Target, the Hypp6079 protein (possibly just one domain of it): MSKRLHRHADCLRVLSKANPKLRKAILSSVPNDLLKSICDCSHNVLSGNIRLTPGQKRGLSRHKNTLRQLSNKKIPLSRKRRTLIQKGGFLSLLLSPIISAITSLFGGRK

Starting design, an 80-residue minibinder: SDDDDNATPEERREAARRARSALDRTVAVFNGGKASEEQLEKILEGLKALEHHAYGEKRSYSKALEALERLEEALEEAEQ

Backbone model:
Amino acid sequence: MSKRLHRHADCLRVLSKANPKLRKAILSSVPNDLLKSICDCSHNVLSGNIRLTPGQKRGLSRHKNTLRQLSNKKIPLSRKRRTLIQKGGFLSLLLSPIISAITSLFGGRK
Amino acid sequence: SDDDDNATPEERREAARRARSALDRTVAVFNGGKASEEQLEKILEGLKALEHHAYGEKRSYSKALEALERLEEALEEAEQ
């Protein structure tokens, strides 16, 4: 798991739980490095690097084109930020399995 | 000079625990729906500063701690 994902684990966890108002506010103001960590999550899921339940897989398949956009390094981060603000309702589905994987590797950062 | 070099690992762990708690409290305040718009704006200002200094590329322990304290104050007001 990348160093970027570990650096932003707490903020990714917040995004996974945030209501739409908080989510949009966070996404509007966060540094590019956090946006890149969300893109890393999309890449890991699309690459099969993250264990998903059948329900998670079904839910994320509905957002496959958005996940591909986020994973595509040729697309500017500014467009990815806008997409996440407008279409970010899937973030809990994307981020929750990533947060579980990060937490299991580090064992209880309190 | 760089204050971040002088913080002990123990101090950094405690600040991290406080930050995680403040982030969880932020989620609870927003999801609870009881805080005024002014209270939510103060929380967001603290959250933005904390994100920048604690979790961004140019991190600073002293500035992150200041941001955390302001965020905690805003949360306390909203939770009353």

The site is a mostly helical stretch of the target, running from about R7 to L34. It mixes nonpolar side chains such as V14, L22 and I26 with charged ones such as D10, R13, K17 and K21, and it includes a short loop at A18 and N19. The binder faces it with two helices. All structures and binding effects here come from computation, and none has been measured. Each variant adds one mutation to the best design so far and is compared with that design.

The first mutation is A54K, in binder helix 2, where the alanine has no lasting contact with the target. Predicted affinity is higher than for the starting design, so K54 is carried forward. The lysine makes no lasting contact either, but nearby binder residues change: Y55 stops leaning on target D10, and E57 moves away from target D33. Separating those acidic side chains may relieve some repulsion, though that would be an indirect effect.

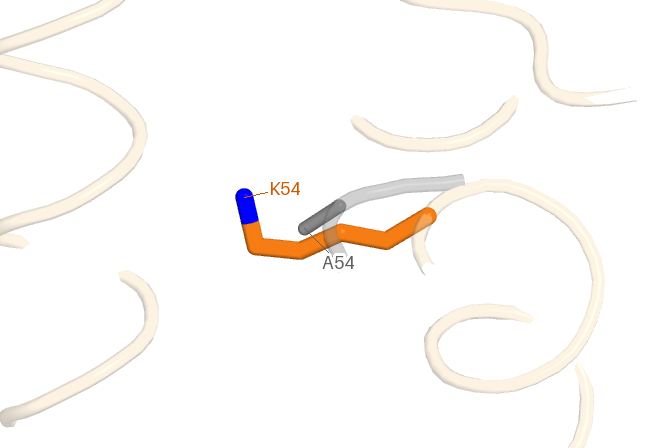
A54K, with the old side chain in gray and the new one in orange; target residues would be blue, but none is near enough to draw. These views use one predicted model apiece and draw its polar contacts as dashes; the text follows the consensus of the predictions, so the two can differ.

G32S changes a glycine in binder helix 1 that also stays clear of the target. The model says it greatly weakens the interface. Serine gains no contact, and the adjacent binder N31 loses its hydrogen bond to the backbone of target K17. Glycine allows backbone angles that other residues find costly, so it may be what lets N31 sit properly.

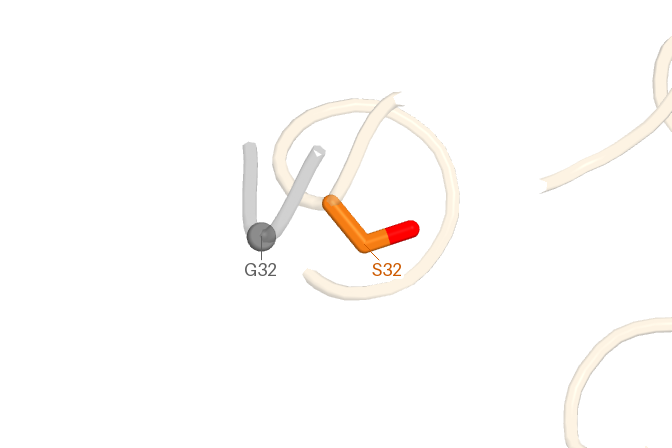
G32S, with no target residue close enough to show.

L40E replaces a helix 2 leucine that lies against target K21. The model estimates that it boosts binding, and E40 joins K54 in the best design so far. The glutamate forms a salt bridge with K21, while binder E37 gives up its own. A polar group that can engage the lysine's amine probably suits this spot better than a purely nonpolar side chain.

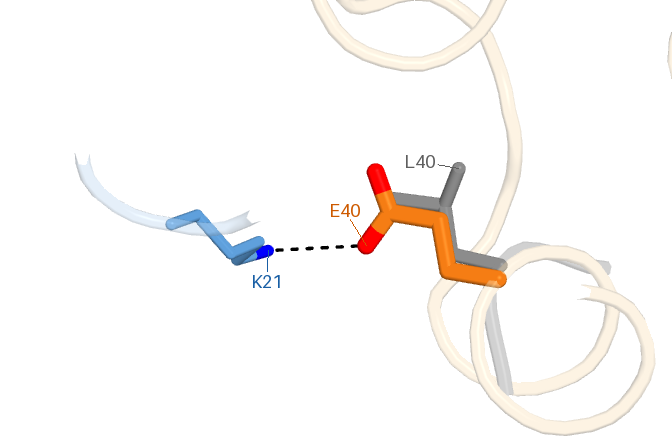
L40E beside target K21.

F30H alters a helix 1 phenylalanine that rests against target K21 and L22 and has a backbone hydrogen bond to target N19. It is worth a look because it is predicted to impair binding severely. Histidine keeps the backbone bond and the L22 contact but loses K21, and an added hydrogen bond from binder N31 to N19 does not compensate. The smaller, more polar ring likely covers this nonpolar surface less well.

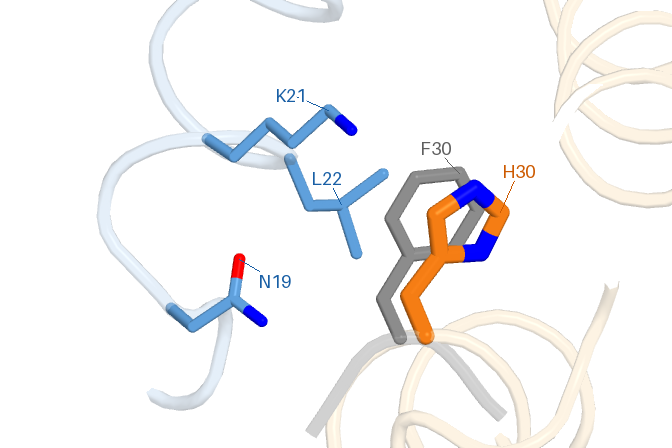
F30H with target N19, K21 and L22.

Y55F removes the hydroxyl from a helix 2 tyrosine that sits against target H8 and C11. Predicted affinity is lower than for the best design so far, so the tyrosine stays. The phenylalanine still meets H8 but trades C11 for target R7. The hydroxyl may help position the ring, although it has no steady hydrogen bond to the target in the design being mutated.

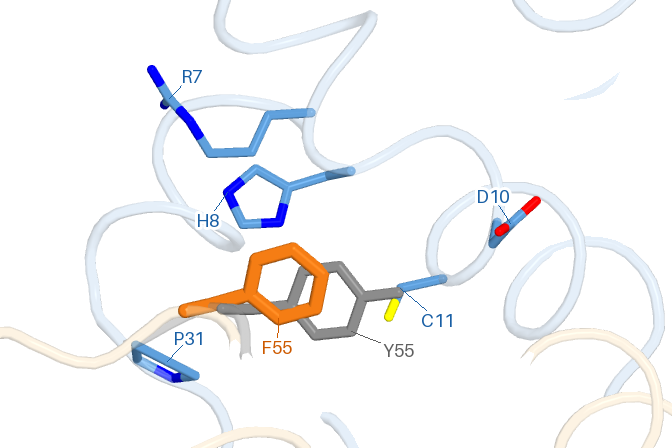
Y55F among target R7, H8, D10, C11 and P31.

V27K mutates a helix 1 valine nestled against target V14 and K17. According to the model, the interface becomes much weaker. Lysine reaches the same residues but puts its positive charge near target R13. Binder L23 also loses target V14, and binder Y55 shifts from C11 to R7. Repulsion may contribute, and the disturbed neighbors suggest that the longer side chain fits poorly.

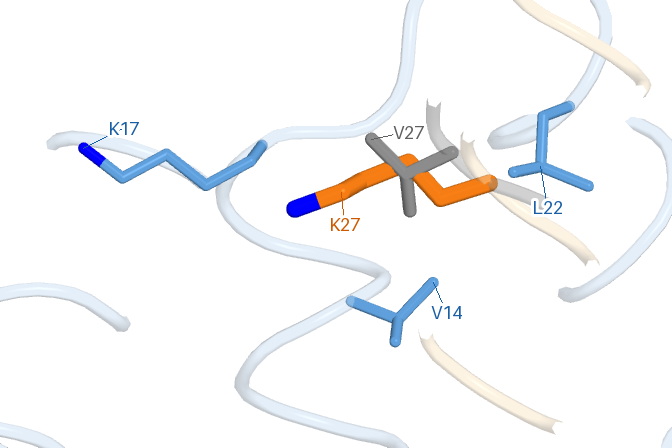
V27K with target V14, K17 and L22.

L47K swaps out the helix 2 leucine that touches target I26. The model estimates that binding is diminished. Lysine still touches I26, presumably through its hydrocarbon stem, while binder F30 loses contact with target K21. A charged tip is probably unwelcome beside such a nonpolar patch.

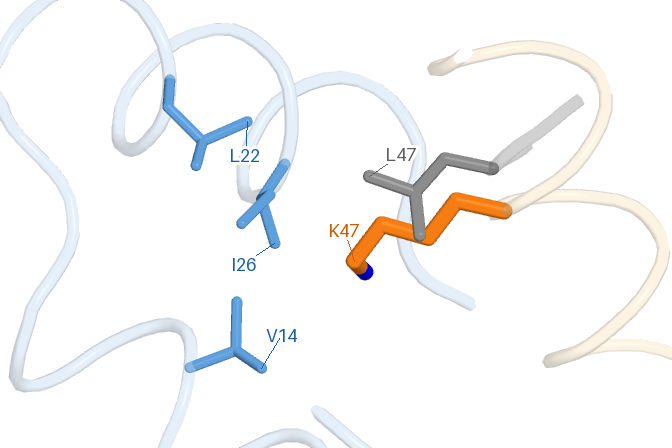
L47K near target V14, L22 and I26.

N31F replaces the helix 1 asparagine that hydrogen bonds to the backbone of target K17 and N19. This one deserves attention because it sharply impairs predicted binding. The ring settles against target A18 and N19, but the hydrogen bonds are gone. Exposed backbone in a loop needs polar partners, and nonpolar contact appears to be a poor substitute.

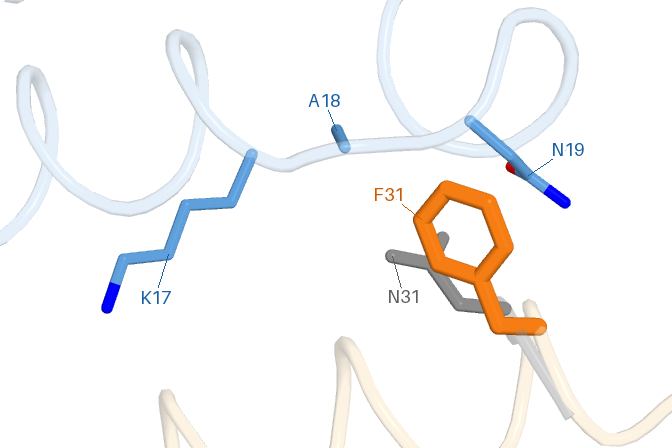
N31F at target K17, A18 and N19.

E51G removes a helix 2 side chain that only grazes target I26, S29, V30 and P31. Predicted affinity is similar, and the best design so far keeps its glutamate. Glycine just brushes P31. Elsewhere, binder R20 gains a salt bridge with target D10, and binder F30 loses target K21. Either these changes offset each other or the glutamate contributes little to begin with.

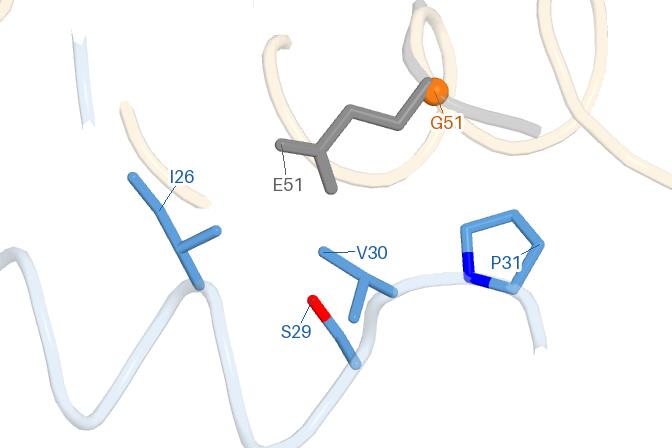
E51G facing target I26, S29, V30 and P31.

F30Q returns to the phenylalanine that covers target K21 and L22 and bonds to N19 through its backbone. The model says the interface is greatly weakened. Like histidine, glutamine retains the N19 bond and the L22 contact while losing K21. Both results suggest that the backbone bond is not enough and that the large nonpolar ring matters.

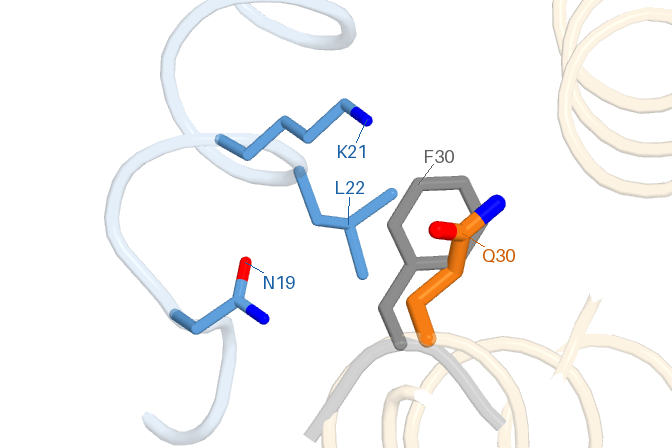
F30Q with target N19, K21 and L22.

V27M puts methionine in place of the valine lying against target V14 and K17. The model estimates a large drop in binding. Methionine touches the same residues, and binder Y55 loses target C11, as it does with V27K. Since this side chain is neutral, charge cannot be the whole story at position 27. The space seems to call for something short and compact.

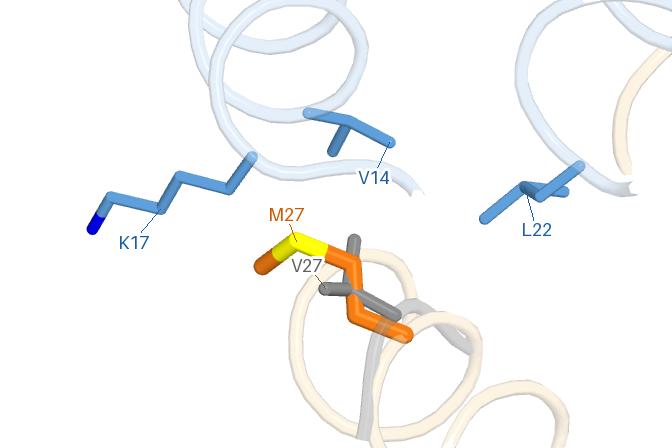
V27M with target V14, K17 and L22.

L47A shortens the leucine that meets target I26. It merits a look because it is expected to impair binding. Alanine no longer reaches the target. Binder L23 also loses target D10, while binder Y55 gains a hydrogen bond to it. The likely cost is the nonpolar contact with I26, which the new bond does not make up for.

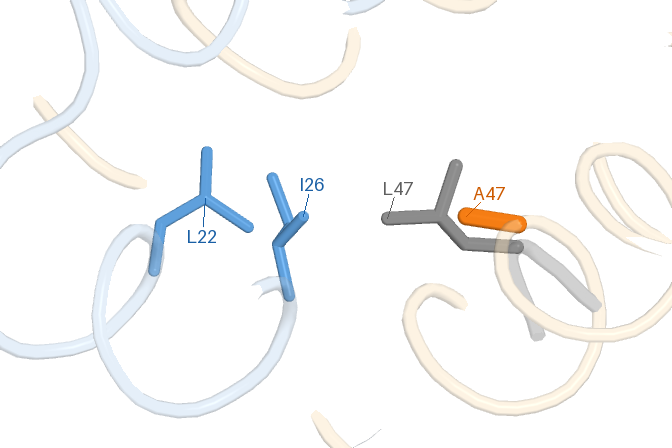
L47A near target L22 and I26.

E40Q neutralizes the glutamate that forms a salt bridge with target K21. Predicted affinity is about the same, so E40 remains. Glutamine hydrogen bonds to K21, binder E37 resumes its salt bridge with that lysine, and binder F30 loses touch with it. A negative charge at position 40 therefore seems optional, at least when the residue is polar and E37 can step in.

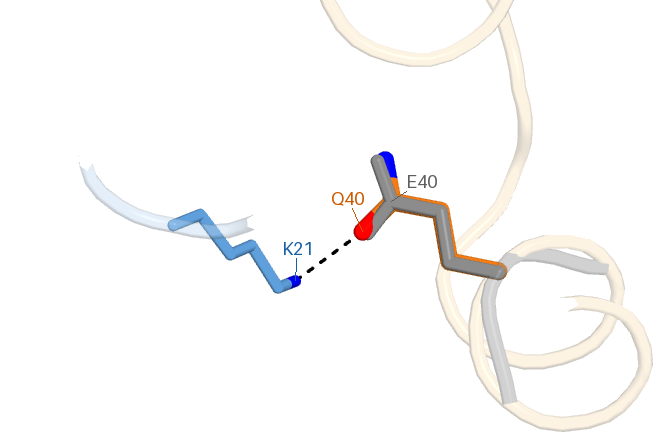
E40Q beside target K21.

L47N brings a short polar residue to the leucine's place against target I26. The model has it weakening the interface a great deal. Asparagine makes no lasting target contact, and binder Y55 loses target C11. It fares worse than lysine or alanine, plausibly because it both gives up the I26 contact and leaves a polar group in nonpolar surroundings.

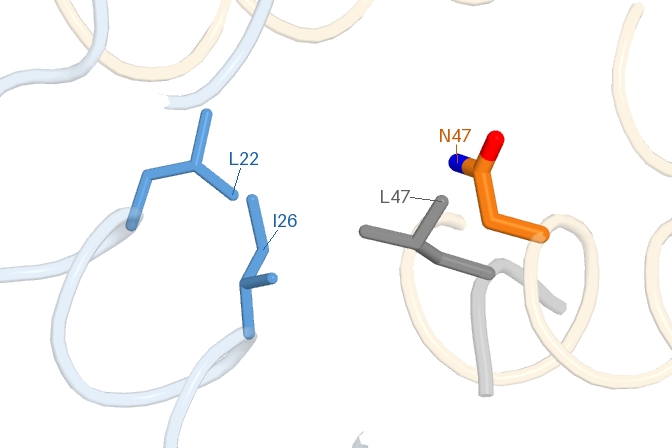
L47N near target L22 and I26.

V27F installs an aromatic ring where valine contacts target V14 and K17. Estimated binding falls steeply. The model cannot place this variant on the target with confidence, so there are no reliable new contacts to describe. Crowding is a reasonable guess, given how the other larger residues fare here.

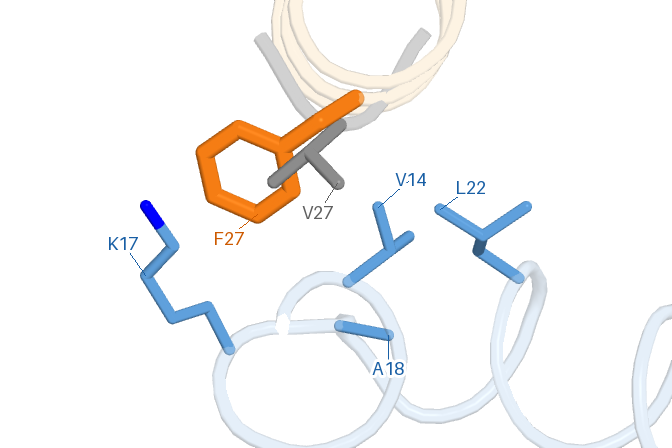
V27F with target V14, K17, A18 and L22.

R20Q changes a helix 1 arginine that lies along target D10 and close to the like charge of target R109. It is worth noting because it impairs predicted binding. Glutamine stays against D10, adds a hydrogen bond to it and removes the like-charge pairing, all of which looks favorable. The contacts do not explain the loss well, though a positive charge near D10 may help even without a steady salt bridge.

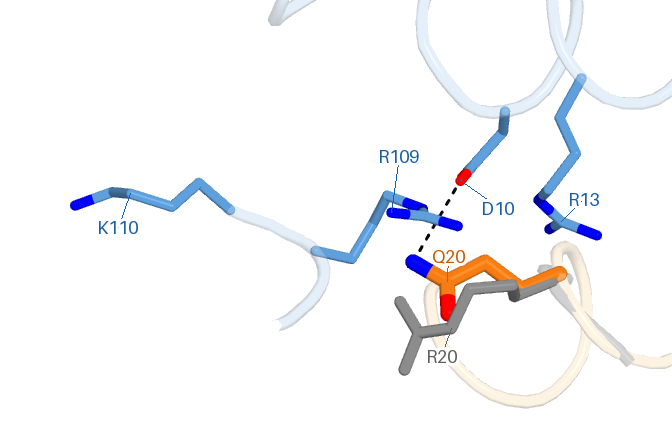
R20Q among target D10, R13, R109 and K110.

E51L revisits the glutamate that lightly brushes target I26, S29, V30 and P31. Predicted affinity is higher, and L51 is carried forward with K54 and E40. Leucine grazes the same residues plus target C11, and binder R20 gains a salt bridge with target D10. That bridge also appears with E51G, which brings no gain, so it is unlikely to be the full explanation. Leucine probably matches this largely nonpolar surface better, even though the contact is light.

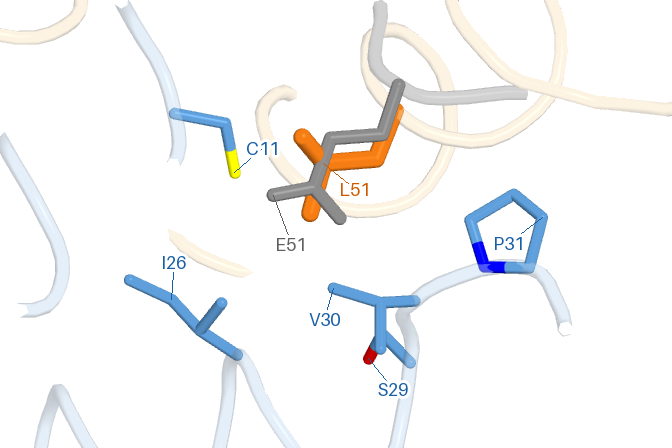
E51L facing target C11, I26, S29, V30 and P31.

L23V shortens a helix 1 leucine that spans target D10 and V14. The model says the interface is much weaker. Valine keeps only V14, and binder R20 loses its salt bridge with D10, moving away from target R109 and onto R13. New contacts from binder L51 to target C11 and from binder Y55 to target R7 do not rescue it. Leucine's reach seems to matter, and valine's lower helix propensity may add to the cost.

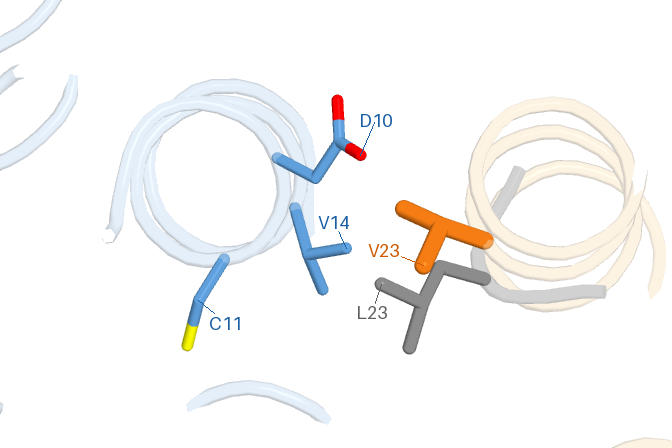
L23V with target D10, C11 and V14.

E14D trims a glutamate in binder helix 1 that has no lasting target contact. The model estimates essentially no change in binding, and the mutation is not kept. Aspartate makes no contact either, and the only difference at the interface is that binder R20 is no longer near target R109. That fits a conservative swap outside the binding surface.

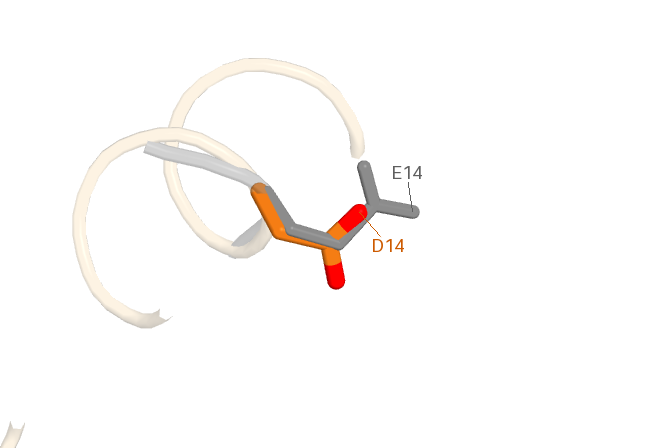
E14D, with no target residue near enough to show.

The best design overall combines A54K, L40E and E51L. It is predicted to bind far better than the starting design, and its interface is modelled with confidence.

Final design: SDDDDNATPEERREAARRARSALDRTVAVFNGGKASEEQEEKILEGLKALLHHKYGEKRSYSKALEALERLEEALEEAEQ

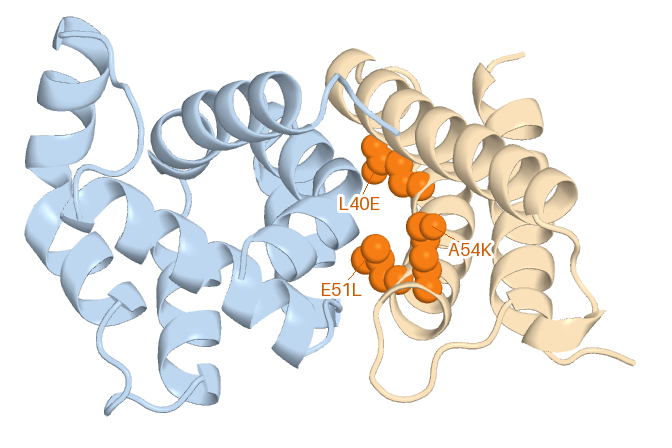
The whole final complex, with the target in pale blue, the binder in pale orange and the side chains that differ from the start as orange spheres.

For this target, the predictions favor a closely fitted helix 1. On the binder, that means a leucine at 23 to reach target D10 and V14, a compact valine at 27 against V14 and K17, and a phenylalanine at 30 over L22. They also favor an asparagine at 31 to bond with the backbone of target K17 and N19, a glycine right after it, and an arginine at 20 near target D10.

On binder helix 2, they favor a polar partner for target K21 at position 40, either glutamate or glutamine, and a tyrosine at 55 against target H8 and C11. Leucine is preferred at 47 and 51, near target I26, although neither holds a firm contact in the final model. Lysine at 54 appears to help indirectly. Binder D24, T26, L44 and K48 also contact the target, but no variant tests them.

The changes to avoid, going by these predictions, are larger residues at binder position 27, polar replacements at 30 or 47, shorter side chains at 23 or 47, and anything that costs N31 its hydrogen bonds to the target backbone.